Reshaping an antibody against an ImmA/IrrE family metallo-endopeptidase

The binder covers a loop, the neighbouring strands and a bit of helix on an ImmA/IrrE family metallo-endopeptidase from Actinomyces. This surface mixes nonpolar side chains with arginines and exposed backbone. All structures and binding effects here come from computer models, and none has been measured.

Target sequence: MRPTMDALLDNAAEQGILVHWVTRMPAGLRGAYHLATRMILLREGMPDRLAVPTLMHELEHARRGDDGHQGGAVEAHINRAVACRLVTPESYRRAEVAVGPHPGALAVELDVARWVVAAYQDMLRVR

Starting antibody Fv: VH: QVQLKESGPGLVAPSQSLSITCTVSGFPVDDKSIHWVRQPPGKGLEWLGVIWMFGYITYNSALMSRLSINRDNSKSQVFLKLNSLQTDDTAIYYCARLREIESTEFDYWGQGTLVTVSA VL: DIQMTQSPASLSASVGETVTITCRASENIKNELAWYQHKQGKSPQLLVYNANTLAEGVPSRFSGSGSGTQFSLKINSLQPEDFGSYYCQHGDNDSWTFGGGTKLEIK

Folding the sequences together gives this model.
């Protein structure tokens, strides 16, 4: 069963991580983790299908103890880990049979953000 | 007490690079976003870029091919590098601190350092 | 990018006069506008933010007003220390922009 926003926010609180919703983020960022204050920033106004994987991504930075923005390889690794928690091999196979391999169609069928599908497909290539 | 102070090379030849250091005190350098602004002689203020508190960097699009910004938290310093200098890069260079994460204004500025680009 | 058009470019006034400087944004920026005083050889000083909120330590003879695309800085009863340059400023997620400035000179 996929985590809900409430469950993820409870998990953050149990770890002493503050979650702040902000209206102001650089273009292209939906979230960020700040190690020194143990704060996660999330862009305001995201639907749960975007907010859930974003918070999961930032919680992974927190688990890793990352200090600031990380390089592309680390970010891609985290994205693949998030995708593997939201998409199972069985659900992906069924969705691909039903609607084909395009990330947009798969995202609708799987009820996840498009980038989650892209990260799952990227994980399949990296193996 | 919050302070920012720029130090730079003074005089630099065209086609070379300038490097300016912003040293902060009174707050951890990564608690706030740090911006760079310059003022050419007789002209207005021009925003150059920012290093966000969480380490992401945004540049003025007109200059981004020549700019880099970096931060060293252990030294409480932010660095500006501008490559391929021309004489119109002569300016007073400032670092400035964003007041709050949700705000757009700068509450503290350095005193500025003049960089002259001349043959 | 949002353009900030500031007027006048220069202004002469006497001590004790009241002056108004205006700033126009090319798009609706709500109340996200700040004003700075910049004297020769000094760093800029924040006067007003959020269009009309006076920064700490700034004399009450300064006031800001406006919203949307039209903004003003008013200085009542000018003092000798008020002469210098004034800038409006807006910023968003990706870009920070200053007005062209107003040089306020003693008459």
């Amino acid at each position: 069963m996929r985590p809900t926003m409430d469950a993820l926010l409870d998990n953050a609180a149990e770890q002493g991580i503050l979650v702040h919703w902000v209206t102001r983020m650089p273009a292209g960022l939906r979230g960020a983790y700040h190690l020194a204050t143990r704060m996660i920033l999330l862009r305001e106004g995201m639907p749960d299908r975007l907010a859930v994987p974003t918070l999961m991504h930032e919680l992974e930075h927190a688990r890793r103890g990352d200090d600031g923005h990380q390089g592309g390889a680390v970010e891609a690794h985290i994205n693949r880990a998030v995708a593997c928690r939201l998409v199972t091999p069985e659900s992906y196979r069924r969705a691909e049979v039903a609607v084909g391999p395009h990330p947009g169609a798969l995202a609708v069928e799987l009820d996840v953000a498009r980038w989650v599908v892209a990260a799952y497909q990227d994980m399949l290539r990296v193996r | 007490q919050v302070q920012l102070k720029e130090s730079g090379p003074g005089l630099v030849a065209p086609s070379q690079s300038l490097s300016i250091t912003c040293t902060v005190s009174g707050f951890p350098v990564d608690d706030k976003s740090i911006h760079w602004v310059r003022q050419p002689p007789g002209k207005g203020l021009e925003w150059l870029g920012v290093i966000w508190m969480f380490g992401y960097i945004t540049y003025n699009s007109a200059l981004m091919s020549r700019l880099s910004i970096n931060r060293d938290n252990s030294k409480s310093q932010v660095f500006l590098k501008l490559n391929s200098l021309q004489t119109d890069d002569t300016a007073i260079y400032y670092c400035a601190r964003l007041r709050e994460i949700e705000s757009t204004e700068f509450d503290y500025w350095g005193q500025g350092t003049l960089v002259t680009v001349s043959a | 990018d949002i353009q900030m058009t500031q007027s006048p470019a220069s202004l002469s006034a006497s001590v004790g006069e009241t002056v108004t400087i205006t700033c126009r944004a090319s798009e609706n920026i709500k109340n996200e506008l700040a004003w700075y005083q910049h004297k020769q050889g000094k760093s800029p000083q924040l006067l007003v933010y959020n269009a009309n909120t006076l920064a700490e330590g700034v004399p009450s003879r300064f006031s800001g007003s406006g919203s949307g695309t039209q903004f003003s800085l008013k200085i009542n009863s000018l003092q000798p220390e008020d002469f210098g340059s004034y800038y409006c400023q807006h910023g968003d997620n990706d870009s920070w922009t200053f007005g062209g400035g107003t040089k306020l000179e003693i008459k």

Numbering runs sequentially along each chain, without an antibody numbering scheme. Binder residues carry VH or VL, and unlabelled residues belong to the target. Each candidate is built from the current lead, initially the starting Fv, and compared with it.

1. Are VH Y56F and VH S103R expected to increase affinity for the target? Prediction: no, a large decrease is expected. VH Y56, in CDR-H2, rests against P26, L29 and H69, while VH S103, in CDR-H3, only grazes R24. The candidate has no reliable modelled placement, so its contacts are unknown. An arginine near R24 could be repelled, but that remains a guess.

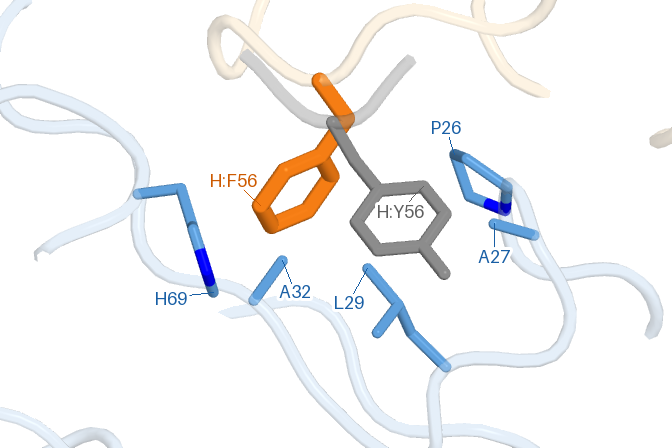
VH Y56F beside P26, L29 and H69, with the old side chain gray, the new one orange and target residues blue. Dashes in these pictures mark polar contacts in a single prediction; the text goes by what most predictions agree on, which may be fewer bonds.

2. Do VH M53L, VH F54Y and VH Y56V push predicted affinity up or down? Prediction: down, by a lot. All three lie in CDR-H2, where VH M53 leans on H34 and VH F54 sits among P26, L29, A32 and L41. No dependable bound structure emerges. A hydroxyl may be unwelcome in that nonpolar patch, and valine has less reach than tyrosine, but the effects cannot be separated.

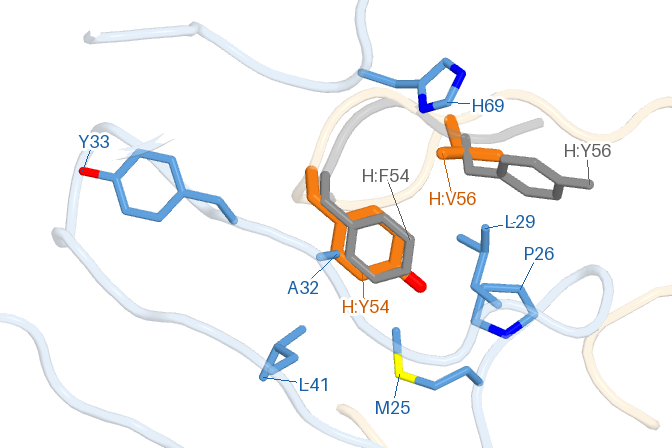
VH F54Y and VH Y56V with P26, L29, A32, L41 and H69.

3. Weaker or stronger: the modelled binding with VH D30Y and VH Y56L? Prediction: weaker. In CDR-H1, VH Y30 keeps the backbone hydrogen bond to H34, adds contact with A36 and removes a negative charge near D67. VH L56 still meets L29 and H69 but loses P26. The contacts show both gains and losses and do not settle why the pair falls short.

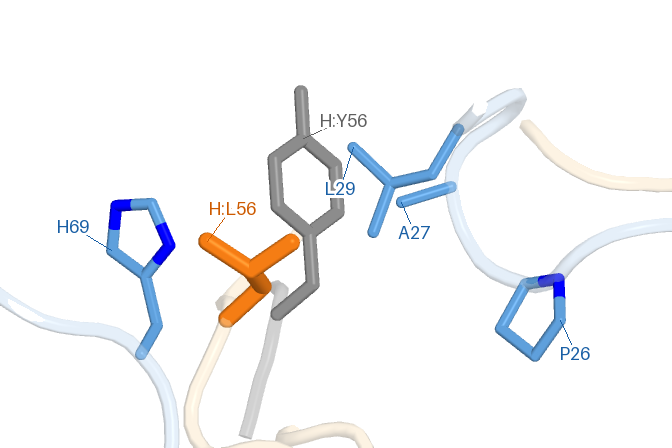
VH Y56L near P26, L29 and H69.

4. Should VH Y56H, VH S103G and VL N93D make this binder stickier? Prediction: no, less sticky. In CDR-L3, VL D93 forms a salt bridge with R43 but gives up the asparagine's contact with R24 and its hydrogen bond to the M25 backbone. VH H56 loses H69, and VH W52 picks up M25. VH G103 still only skims R24, while VH T104 comes away from it. A looser hold on R24, perhaps encouraged by the flexible glycine, may be the cost.

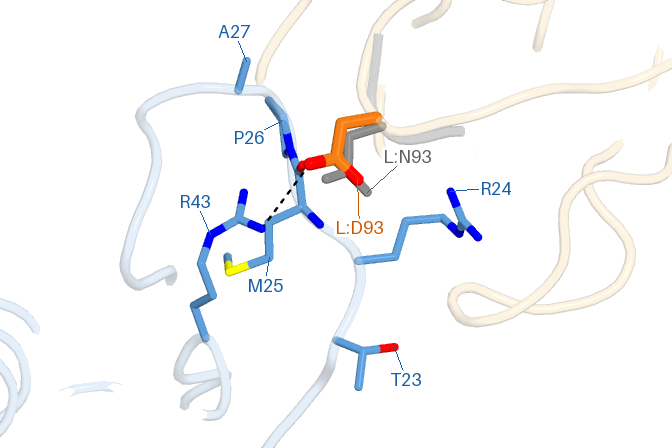
VL N93D with R24, M25 and R43.

5. Relative to the current lead, is the candidate with VH Y56K and VL N93M expected to bind more tightly or more loosely? Prediction: far more loosely. Lysine puts a charge where a ring meets nonpolar P26 and L29, and methionine cannot reproduce the asparagine's side-chain hydrogen bonding near M25. Either could hurt, though the modelled complex is too uncertain to show how.

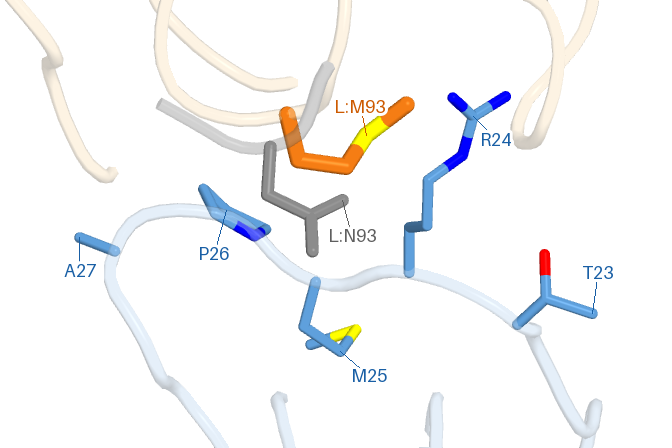
VL N93M beside R24, M25 and P26.

6. Are VH D31Y and VH Y56H expected to raise affinity? Prediction: yes, an increase is expected. VH D31 in CDR-H1 hardly reaches H34 and T37, whereas tyrosine lies against both and against A36. VH H56 retains only L29, and VH W52 gains M25. The broad ring at VH 31 is a plausible source of the gain, though it is not tested alone. Both mutations carry forward in the new lead.

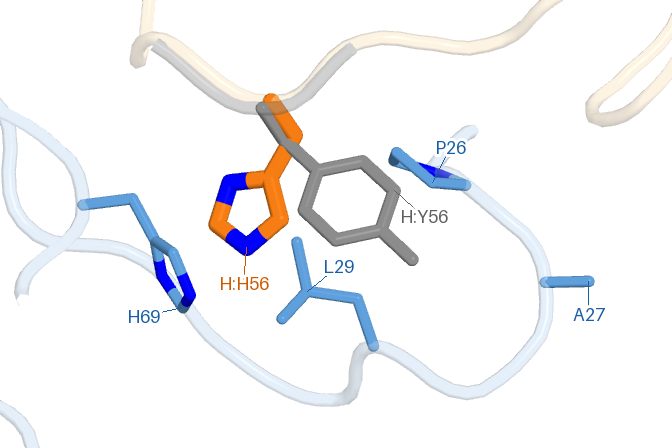
VH Y56H with P26, L29 and H69.

7. Which way do VH Y31E, VH F54I and VH S103D move predicted affinity? Prediction: sharply down. VH E31 holds on to T37 but loses H34 and A36. VH I54 keeps P26 and A32 but no longer reaches L29 or L41. VH D103 remains at the fringe of R24, with no salt bridge. Losing two aromatic surfaces probably outweighs any relief from VH D30 no longer sitting near the like-charged D67.

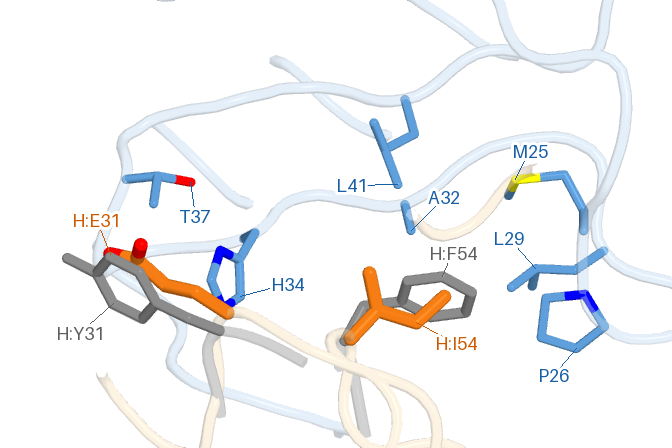
VH F54I and VH Y31E near P26, L29, A32, H34, T37 and L41.

8. Weaker or stronger: the expected binding with VH E102G and VL G91D? Prediction: much weaker. VH E102 in CDR-H3 lies against V22 and T23 and hydrogen bonds to T23 and R24, while VL G91 in CDR-L3 only brushes R24. The candidate cannot be placed with confidence. Glycine removes the side chain that grips T23 and may loosen the loop, making it the likelier cause.

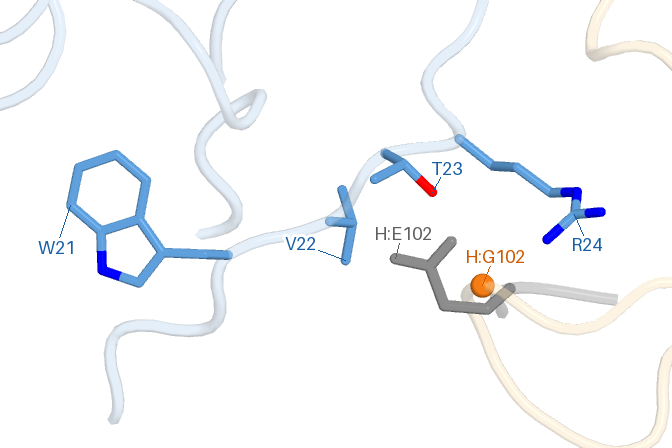
VH E102G beside V22, T23 and R24.

9. Do VH H56F and VL G91D make the modelled binder stickier? Prediction: no, about equally sticky. VH F56 adds P26 to its L29 contact, VL D91 forms a salt bridge with R24, and VL D94 gains A27. However, VH T104 loses R24 and VL N93 loses its side-by-side fit with M25, so the changes may cancel. The lead stays as it is. Both substitutions are tolerated here, which points toward VH S103R and VH E102G in candidates 1 and 8.

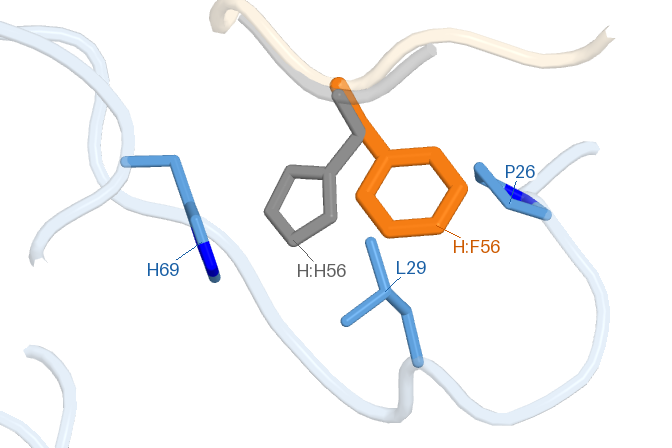
VH H56F with P26, L29 and H69.

10. Against the current lead, is the candidate with VH S33N, VH M53F and VL N93D a tighter or a looser binder in the model? Prediction: tighter. VH F53 extends the methionine's H34 contact to M39 and L41. VL D93 trades P26 and the M25 backbone hydrogen bond for a salt bridge with R43, this time keeping R24. VL D94 gains A27, VH Y31 loses A36, and VH 33 has no steady target contact in either form. Fuller nonpolar coverage and the charge pair may both help. All three mutations join the lead.

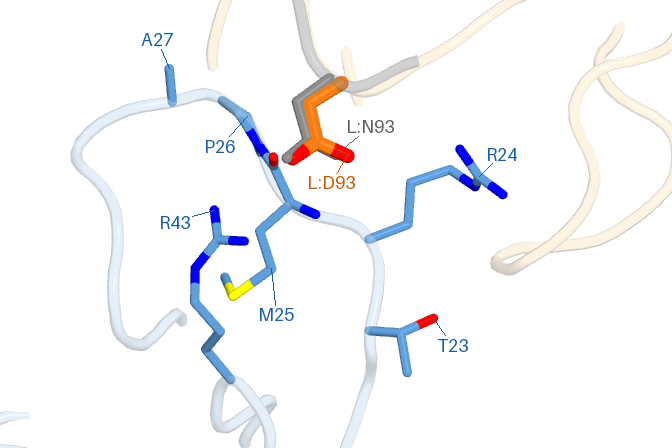
VL N93D among R24, M25, P26 and R43.

11. Is higher affinity expected from VH Y31R and VH F54P? Prediction: no, a steep drop is expected. VH R31 keeps T37 but loses H34. VH P54 meets A32 and H34, abandoning P26, L29 and L41. VH W52 takes up L29, A32 and L41, but VH H56 loses P26 and VH E102 loses a hydrogen bond to the R24 backbone. The tryptophan appears to be a poor stand-in for the missing phenylalanine.

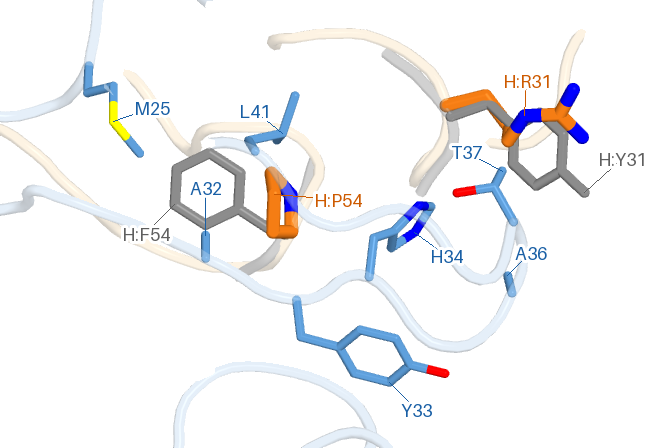
VH F54P and VH Y31R with A32, H34, T37 and L41.

12. Up or down: where do VH Y31W, VL G91T and VL D93V take predicted affinity? Prediction: down. VH W31 touches T37 but misses H34 despite its larger ring, and VL T91 stays marginal to R24. VL V93 and VL D94 gain P26, but the R43 salt bridge is gone. VH E102 also loses its hydrogen bonds to T23, and VH W52 loses M25. The added nonpolar contact seems too little to offset these losses.

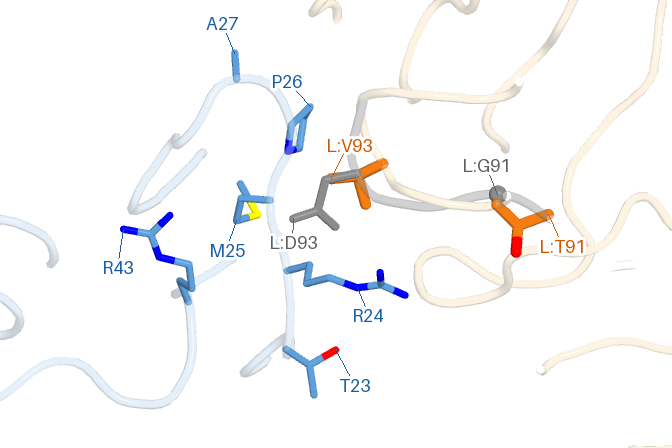
VL D93V and VL G91T near R24, M25, P26 and R43.

13. Weaker or stronger: the computed binding with VH F54L, VL D92Y and VL D93P? Prediction: far weaker. VH L54 meets A32 and H34 but leaves P26, L29 and L41. VL P93 keeps R24 while losing M25 and the R43 salt bridge, and VL Y92 is as peripheral as the aspartate it replaces. VH T104 loses R24 and VL D94 loses A27. Thinner contact from both chains probably explains the decline.

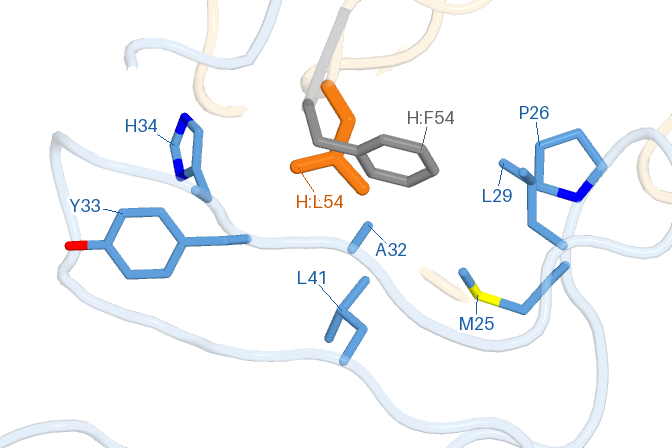
VH F54L beside P26, L29, A32, H34 and L41.

14. Would VH F54L and VL E32Y be expected to make the binder stickier? Prediction: no, much less sticky. Leucine again replaces the ring lying among P26, L29, A32 and L41, while tyrosine removes the CDR-L1 charge that pairs with R24. No trustworthy complex emerges, so neither loss can be singled out.

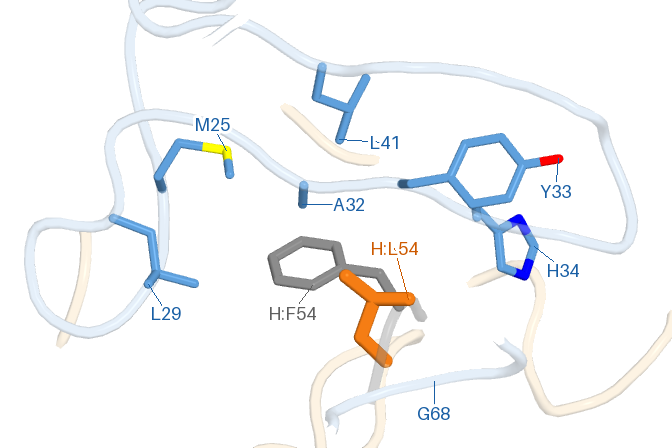
VH F54L with L29, A32, H34 and L41.

The best design overall is candidate 10, carrying VH D31Y, VH S33N, VH M53F, VH Y56H and VL N93D. It is predicted to bind far better than the starting Fv, with moderate confidence in the modelled interface.

Final sequence: VH: QVQLKESGPGLVAPSQSLSITCTVSGFPVDYKNIHWVRQPPGKGLEWLGVIWFFGHITYNSALMSRLSINRDNSKSQVFLKLNSLQTDDTAIYYCARLREIESTEFDYWGQGTLVTVSA VL: DIQMTQSPASLSASVGETVTITCRASENIKNELAWYQHKQGKSPQLLVYNANTLAEGVPSRFSGSGSGTQFSLKINSLQPEDFGSYYCQHGDDDSWTFGGGTKLEIK

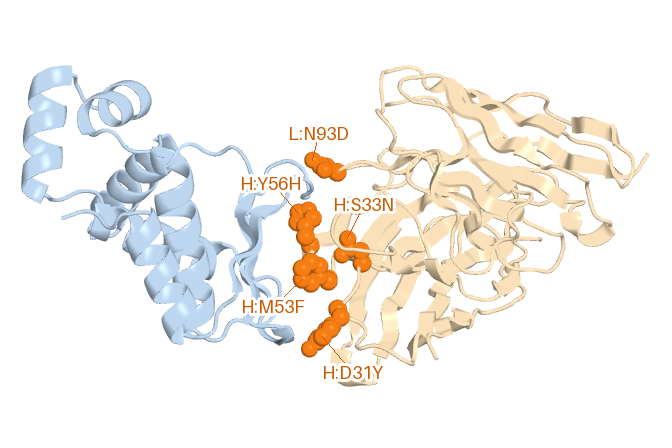
The whole final complex, with the target pale blue, the binder pale orange and side chains that differ from the start as orange spheres.

So what does this target want? Mutations always come in groups here, so each preference is an inference. The predictions favor aromatic coverage of the nonpolar surface: VH F54 across P26, L29, A32 and L41, VH F53 against H34, M39 and L41, and VH W52 on M25 and P26. Tyrosine at VH 31 reaches both H34 and T37, unlike glutamate, arginine or tryptophan. VH 56 appears to accept either histidine or phenylalanine beside L29.

Along the polar edge, the predictions favor well-placed acids: VH E102 hydrogen bonding to T23 and R24, VL E32 paired with R24, and VL D93 paired with R43. VH D30 and VL D94 add hydrogen bonds to H34 and A27. A new salt bridge is no guarantee, as candidates 4 and 9 show, and both lose the contact between VH T104 and R24.

The changes to avoid are those that replace VH F54, which accompany a large predicted loss every time, and those that strip the acids from VH 102, VL 32 or VL 93. VH S103 also seems best left alone, although its faint contact with the target does little to explain why.